Scientist: The target is a histidine phosphatase family protein from Actinomycetota: MTDIYLCRHGRTTMNVAGLLRGRLDPDLDLVGYAEARELGGLLGGLGLTRVISSPMVRAVETARPIAERAGLEVETDDRLLDRAYGPFDGTSSDELVEKYGSLDAAPGVEPAEEVVARGRAVLEELAAQPDGGPIVVVSHDAVIRRLLDELTPTPTHTEHVQPRTGCWSLLRTEGQSWELLMADSKDDPVETALATRSVHHEPVFSTGRPAT

The starting design is a 73-residue minibinder: SERERQQAEFEAARERVAARRDEYRARKGLPSPSSLAPLTEYQRRFLDALARETVDGDPTDDQIDLLDDLLAE

The predicted pose of the binder on its target:
């Protein structure tokens, strides 16, 4: 059994502006640094065994306060990189959707199935080497959104998780089975477990949040 | 050069932020920090972000508290 805290990096100015980041490497803005520090306070004391991040600076700098509090180094894995937007890095996501109908339809954008496949491979490798403690994984909206949909699909439609910057979702795995225990939270996981019951098959969702 | 100008602006921002941190700490009754060690890359990126976002106003106490934690290592 392995618990994975899947975290979206903190805010950048490009998030505020609605611009695609892809393989551009913007720093966190001040809110993003505050979000990263808060995540360190929430997650760093959980007895973490690993902290793994996308190598993008916004993700590494989000992971760093968590790892420092846990007494760990930040590991990086290229498979956690943001979706590649190719020639559209730095352009408005709304304008791209208007022009092509969707981000998926824009020529040169990394196929969604490749994004989910590489992200899933990381999580499955972590699950195959259990080490007795929870793991933090820091990545990007496009990766996290698709991983949660892929690993924890609902046969009848419910609202999809829309990850917020600086928030965590909790995945639990046992063998090849995945369960979403908490969706898109900014709360203390210890305090939440003590103060309110977690519905073991009905995660708490935060809906309608902006994705960028 | 443009690089020299940008470096001078960054250094001026560092000095303003250091003074603001001292002011904040004095107001809270905390001791003045000793000489600062060379900044890590993380600390430098944070100071850069703080400088960009406080052009039009003073940093908040929460922002300075975060800075104080980061600089204390």
């Amino acid at each position: 059994m392995t618990d994975i805290y899947l975290c979206r990096h903190g805010r950048t100015t490009m998030n505020v502006a609605g611009l695609l980041r892809g393989r551009l490497d913007p720093d966190l803005d001040l809110v993003g640094y505050a979000e990263a520090r808060e995540l360190g306070g929430l997650l760093g004391g959980l007895g973490l065994t690993r902290v793994i991040s996308s190598p993008m600076v916004r993700a590494v700098e989000t992971a760093r306060p968590i790892a420092e509090r846990a007494g760990l180094e930040v590991e990086t894995d290229d498979r956690l990189l943001d979706r590649a937007y190719g020639p559209f890095d730095g352009t408005s996501s709304d304008e791209l959707v208007e022009k092509y109908g969707s981000l998926d339809a824009a020529p040169g954008v990394e196929p969604a199935e490749e994004v989910v496949a590489r992200g899933r491979a990381v999580l499955e490798e972590l699950a195959a080497q259990p080490d007795g403690g929870p793991i933090v994984v820091v990545s990007h909206d496009a990766v996290i959104r698709r991983l949660l949909d892929e690993l924890t699909p609902t046969p009848t439609h419910t609202e999809h998780v829309q990850p917020r910057t600086g928030c965590w979702s909790l995945l639990r795995t046992e063998g090849q089975s995945w369960e979403l225990l908490m969706a898109d939270s900014k709360d203390d996981p210890v305090e939440t477990a003590l103060a309110t019951r977690s519905v073991h098959h009905e995660p708490v969702f935060s809906t309608g949040r902006p994705a960028t | 050069s443009e690089r020299e100008r940008q470096q001078a602006e960054f250094e001026a921002a560092r000095e303003r932020v250091a003074a603001r941190r001292d002011e904040y700490r004095a107001r809270k009754g905390l001791p003045s920090p000793s000489s600062l060690a060379p900044l890590t890359e993380y600390q430098r990126r944070f100071l850069d972000a703080l400088a960009r976002e406080t052009v039009d106003g003073d940093p908040t106490d929460d922002q300075i508290d975060l800075l104080d934690d980061l600089l204390a290592e």

How does it sit on the target?

Colleague: It has no reliably predicted placement. All the structures and outcomes we discuss are computed, and none is measured.

Scientist: Would it bind better or worse after E53D, in its second helix?

Colleague: Far better, by prediction, so this becomes the parent sequence. The binder now has a credible placement, with Asp53 near target Asp29. Aspartate is one carbon shorter than glutamate but still negative, so that pairing should repel and doesn't explain the gain.

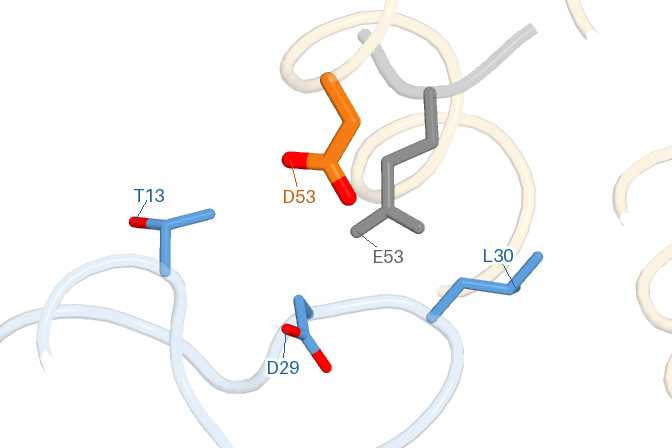
E53D beside target Thr13, Asp29 and Leu30, with the old side chain gray, the new one orange and the target's residues blue. Dashes in these pictures mark polar contacts in a single prediction; the text follows the consensus of the predictions, so the two can differ.

Scientist: Rank T54V, next door, against the parent sequence.

Colleague: The variant is predicted to be stronger, and we carry it forward. Valine swaps a hydroxyl for a methyl, but neither residue steadily touches the target. Binder Leu70 gains contact with target Tyr33, while binder Tyr42 and Arg45 lose it, and Tyr42 also leaves target Pro65. The benefit may be indirect.

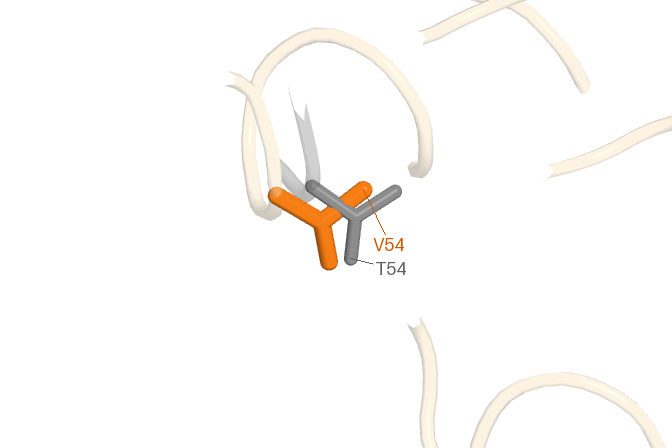
T54V, with no target residue close enough to be drawn.

Scientist: Does L70Q, in the third helix, improve binding?

Colleague: No, predicted binding is far worse. Leu70 lies against target Leu30, Tyr33, Ala34 and Arg37. Glutamine keeps only the Ala34 packing and adds a backbone hydrogen bond to Arg37, while binder Asp69 loses its bonds to that arginine. Despite new packing by binder Arg45 and Phe46, a polar amide seems ill suited to this greasy patch.

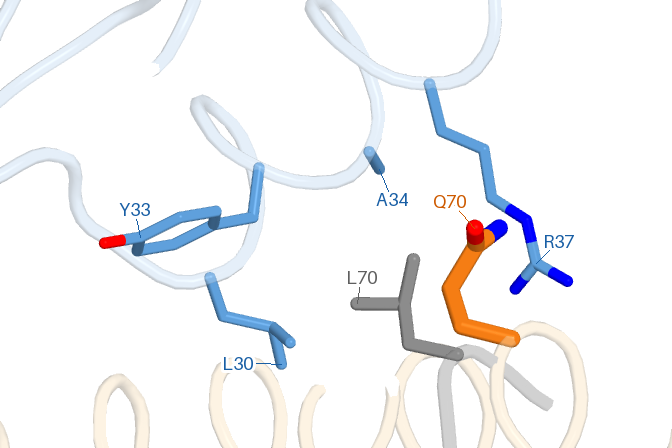
L70Q beside target Leu30, Tyr33, Ala34 and Arg37.

Scientist: Is A49L, in the second helix, predicted to be an improvement?

Colleague: No, a large step backward. Ala49 rests against target Asp29 and Tyr33, and with leucine the binder has no dependable placement. There is probably too little room for a branched side chain.

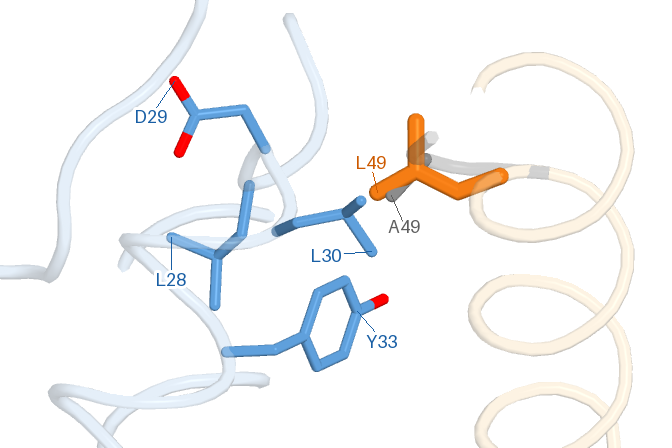
A49L beside target Leu28, Asp29, Leu30 and Tyr33.

Scientist: Comment on whether F46A, one turn earlier, favors or disfavors binding.

Colleague: It favors binding in the prediction and joins the parent sequence. Alanine touches target Tyr33 just as phenylalanine does. Binder Tyr42 and Arg45 regain Tyr33, and Tyr42 regains target Pro65, though binder Leu70 loses target Leu30. Removing the ring may let this helix settle against the target.

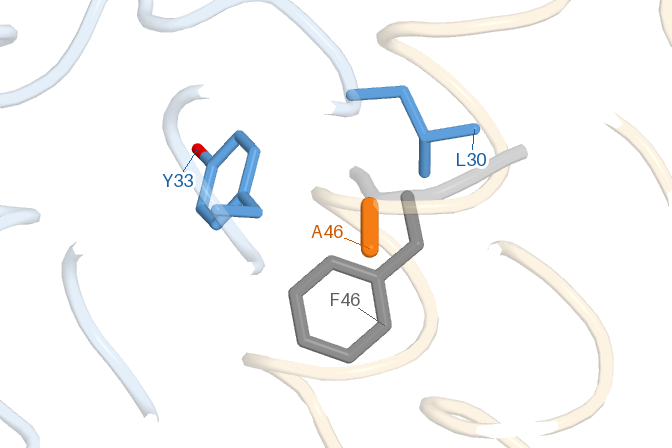
F46A beside target Leu30 and Tyr33.

Scientist: How does Y42R, in the same helix, compare in affinity?

Colleague: It closely matches the parent sequence in predicted affinity, so Tyr42 stays. Arginine's long chain preserves the packing on target Tyr33 and Pro65. It adds a salt bridge to target Glu68, with no evident benefit.

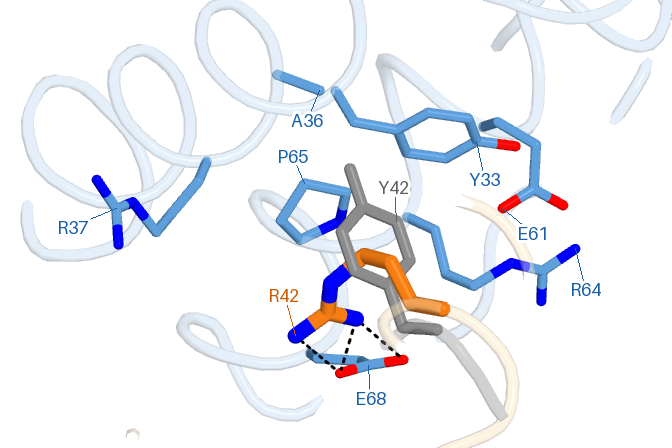
Y42R with target residues including Tyr33, Pro65 and Glu68.

Scientist: Would binding be better or worse after L47R, also in that helix?

Colleague: Neither, it is expected to be similar, and we keep leucine. Neither side chain makes lasting contact with the target, which probably explains why a charge is tolerated.

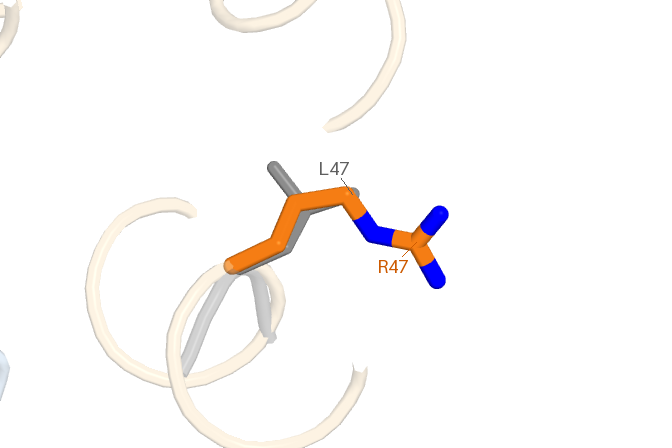
L47R, with no target residue near enough to be shown.

Scientist: Which binds more strongly, the parent sequence or R45N?

Colleague: They look equivalent in the prediction, so Arg45 remains. From the second helix, it lies against target Tyr33 and Glu61 and forms a salt bridge with the latter. The shorter, neutral asparagine keeps only Tyr33, suggesting the bridge is dispensable.

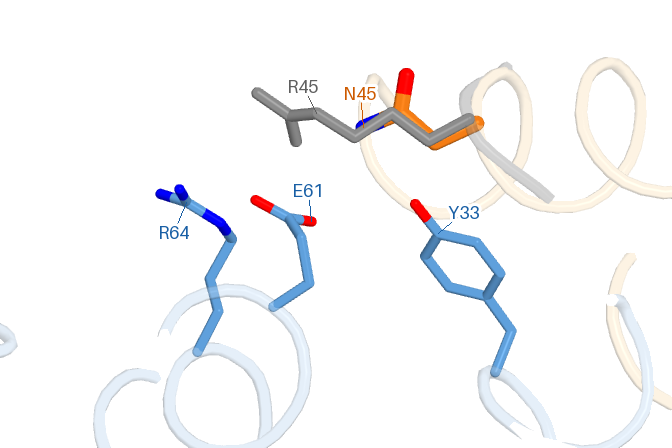
R45N beside target Tyr33, Glu61 and Arg64.

Scientist: Does E73Q, at the binder's C-terminus, improve binding?

Colleague: No, it is predicted to be roughly neutral and isn't kept. Glu73 pairs with target Arg37, whereas uncharged glutamine has no stable contact. An ion pair on a loose end may be worth little.

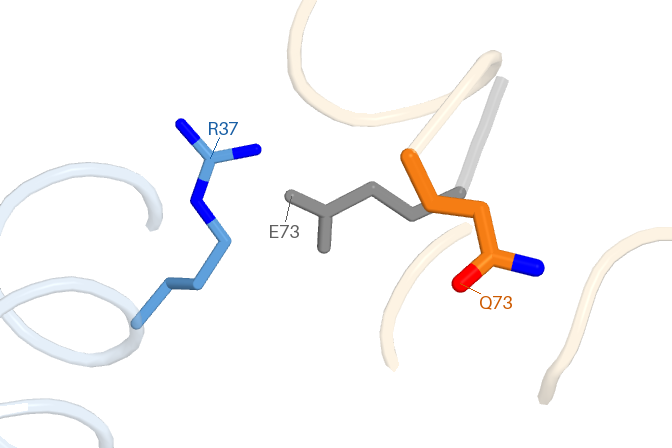
E73Q beside target Arg37.

Scientist: Is D53Q, back in the second helix, an improvement?

Colleague: No, the two are computed to be roughly equal, and Asp53 stays. In the current parent sequence it only grazes target Thr13. Glutamine lies against Thr13 and Asp29 and hydrogen bonds to the backbone of target Leu30, but more contacts bring no clear gain.

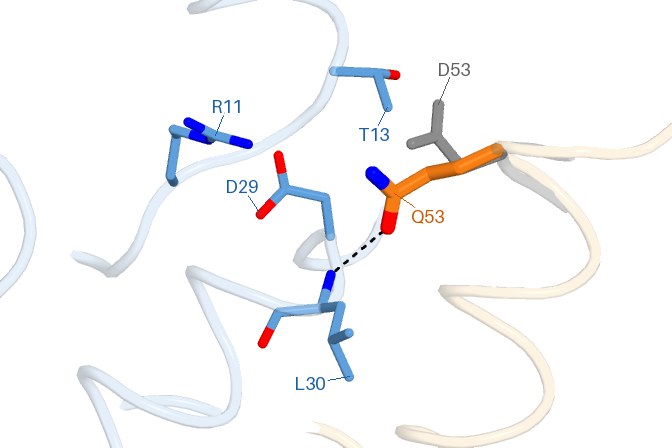
D53Q beside target Arg11, Thr13, Asp29 and Leu30.

Scientist: Does A49M favor or disfavor binding?

Colleague: It strongly disfavors predicted binding. Methionine keeps alanine's contacts with target Asp29 and Tyr33 and reaches Leu28, while binder Leu70 regains target Leu30. Those additions don't explain the loss, but as with leucine, bulk may hinder a close fit.

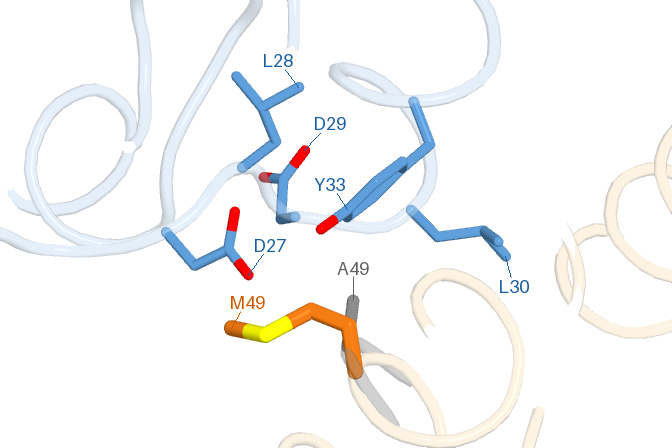
A49M with target residues including Leu28, Asp29 and Tyr33.

Scientist: How does L70H compare with the parent sequence?

Colleague: It falls far short in modelled affinity. Histidine retains target Tyr33 and Arg37 but loses Ala34, while binder Tyr42 picks up target Glu61. Like glutamine, the polar ring seems a poor substitute for leucine's hydrocarbon surface.

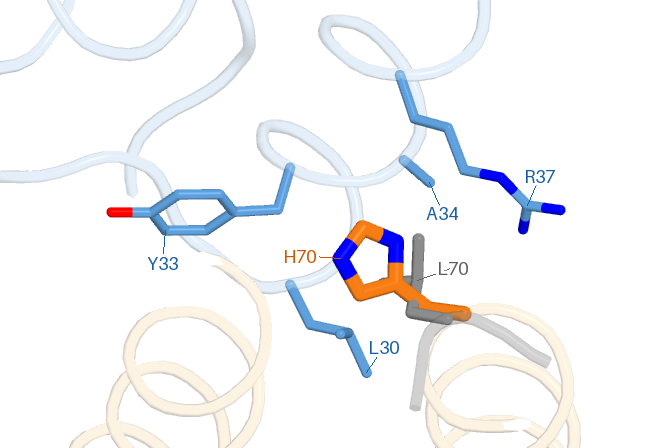
L70H beside target Leu30, Tyr33, Ala34 and Arg37.

Scientist: Better or worse after L50D, in the second helix?

Colleague: Far worse, the prediction says. Both residues touch target Leu30, but aspartate puts a carboxylate against a hydrophobic side chain. It likely gives up water without gaining a polar partner.

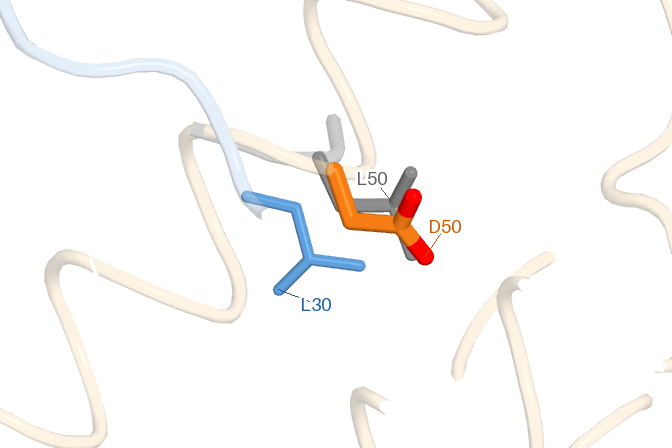
L50D beside target Leu30.

Scientist: Rank the opposite charge, L50K, against the parent sequence.

Colleague: The parent sequence is predicted to bind much more strongly. Lysine also reaches target Leu30, so contact alone isn't enough. With both charges faring badly, the position appears to need a nonpolar residue.

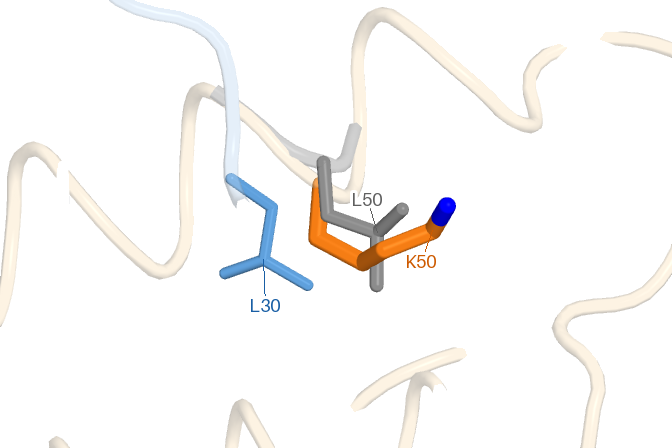
L50K beside target Leu30.

Scientist: Does L66N, in the third helix, improve binding?

Colleague: No, the mutation makes predicted binding worse. Leu66 covers target Leu30, Val31 and Ala34, whereas asparagine only brushes Leu30. The lost hydrophobic packing is the likely cost.

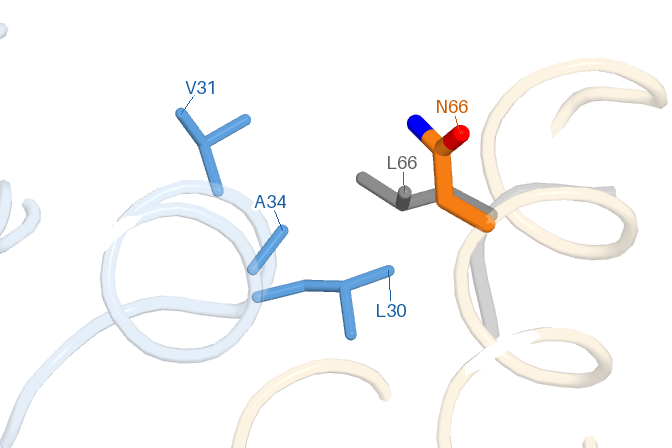
L66N beside target Leu30, Val31 and Ala34.

Scientist: Is Y42D predicted to improve on the parent sequence?

Colleague: No, it is a large setback. Aspartate trades packing on target Tyr33 and Pro65 for salt bridges to target Arg37 and Arg64. Binder Asp69 loses its bonds to Arg37, although binder Asp53 and Leu70 gain hydrogen bonds. Since arginine at 42 keeps the packing and is tolerated, that packing seems to matter more than ion pairs.

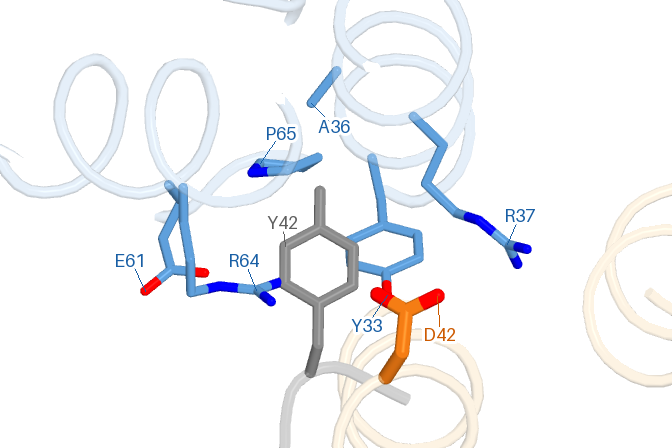
Y42D with target residues including Tyr33, Arg37, Arg64 and Pro65.

Scientist: Comment on how A49Y affects binding.

Colleague: It heavily disfavors binding, as modelled. Tyrosine touches target Asp29 and Leu30 but loses alanine's contact with Tyr33. Binder Leu67 comes off Leu30, and binder Tyr42 gains target Ala36. This again suggests a space too tight for a large side chain.

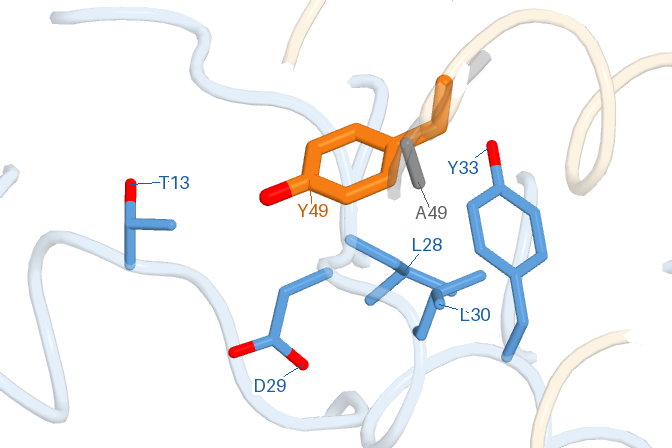
A49Y with target residues including Asp29, Leu30 and Tyr33.

Scientist: How does E73A compare in affinity?

Colleague: It is expected to match the parent sequence, which we keep. Alanine gives up the salt bridge and scarcely reaches target Arg37. As with glutamine, the terminal charge looks optional.

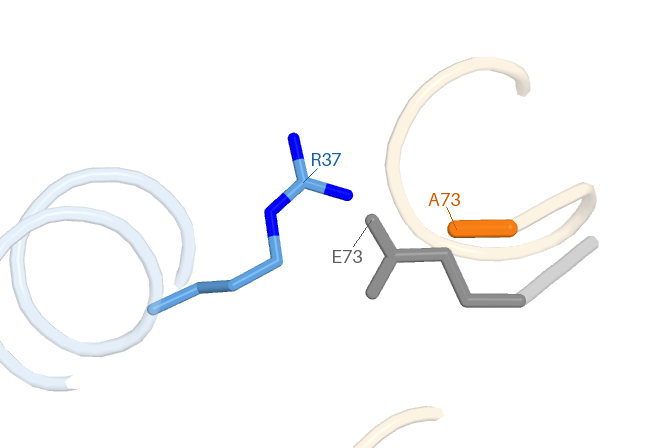
E73A beside target Arg37.

Scientist: Which design is best overall?

Colleague: The one carrying E53D, T54V and F46A: SERERQQAEFEAARERVAARRDEYRARKGLPSPSSLAPLTEYQRRALDALARDVVDGDPTDDQIDLLDDLLAE

It is predicted to bind far better than the starting design, with a confidently modelled interface formed mainly by its second and third helices.

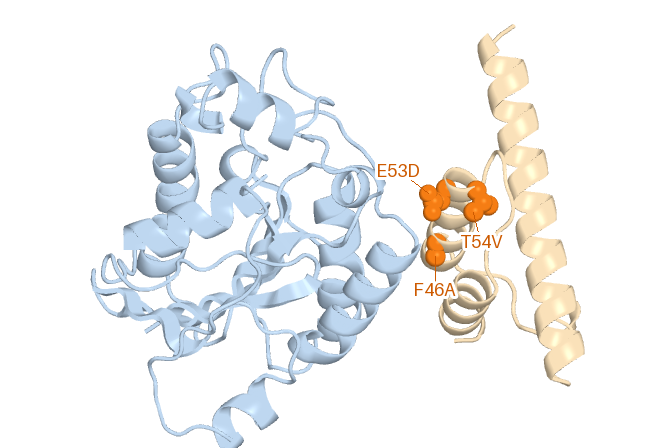
The final complex, with the target pale blue, the binder pale orange and the side chains that differ from the start as orange spheres.

Scientist: So what does this target want from a binder?

Colleague: The predictions favor hydrophobic cover for target Leu30, Val31, Tyr33 and Ala34. Leucines at binder positions 50, 66 and 70 supply it, with Leu67 also touching Leu30. Against Tyr33, they favor small residues, with alanine at 46 and especially 49. Position 42 suits a side chain that can pack on Tyr33 and Pro65, such as tyrosine or arginine.

Aspartate or glutamine suits 53, and valine is preferred to threonine at 54, though the contacts explain neither preference. Binder Arg52 pairs with target Asp27 and binder Asp69 with target Arg37, but neither is tested by mutation. The salt bridges from 45 and 73 each appear expendable, and 47 tolerates a charge.

The predictions argue against bulk at 49, charge at 50, polar residues at 66 or 70, and trading the packing at 42 for salt bridges.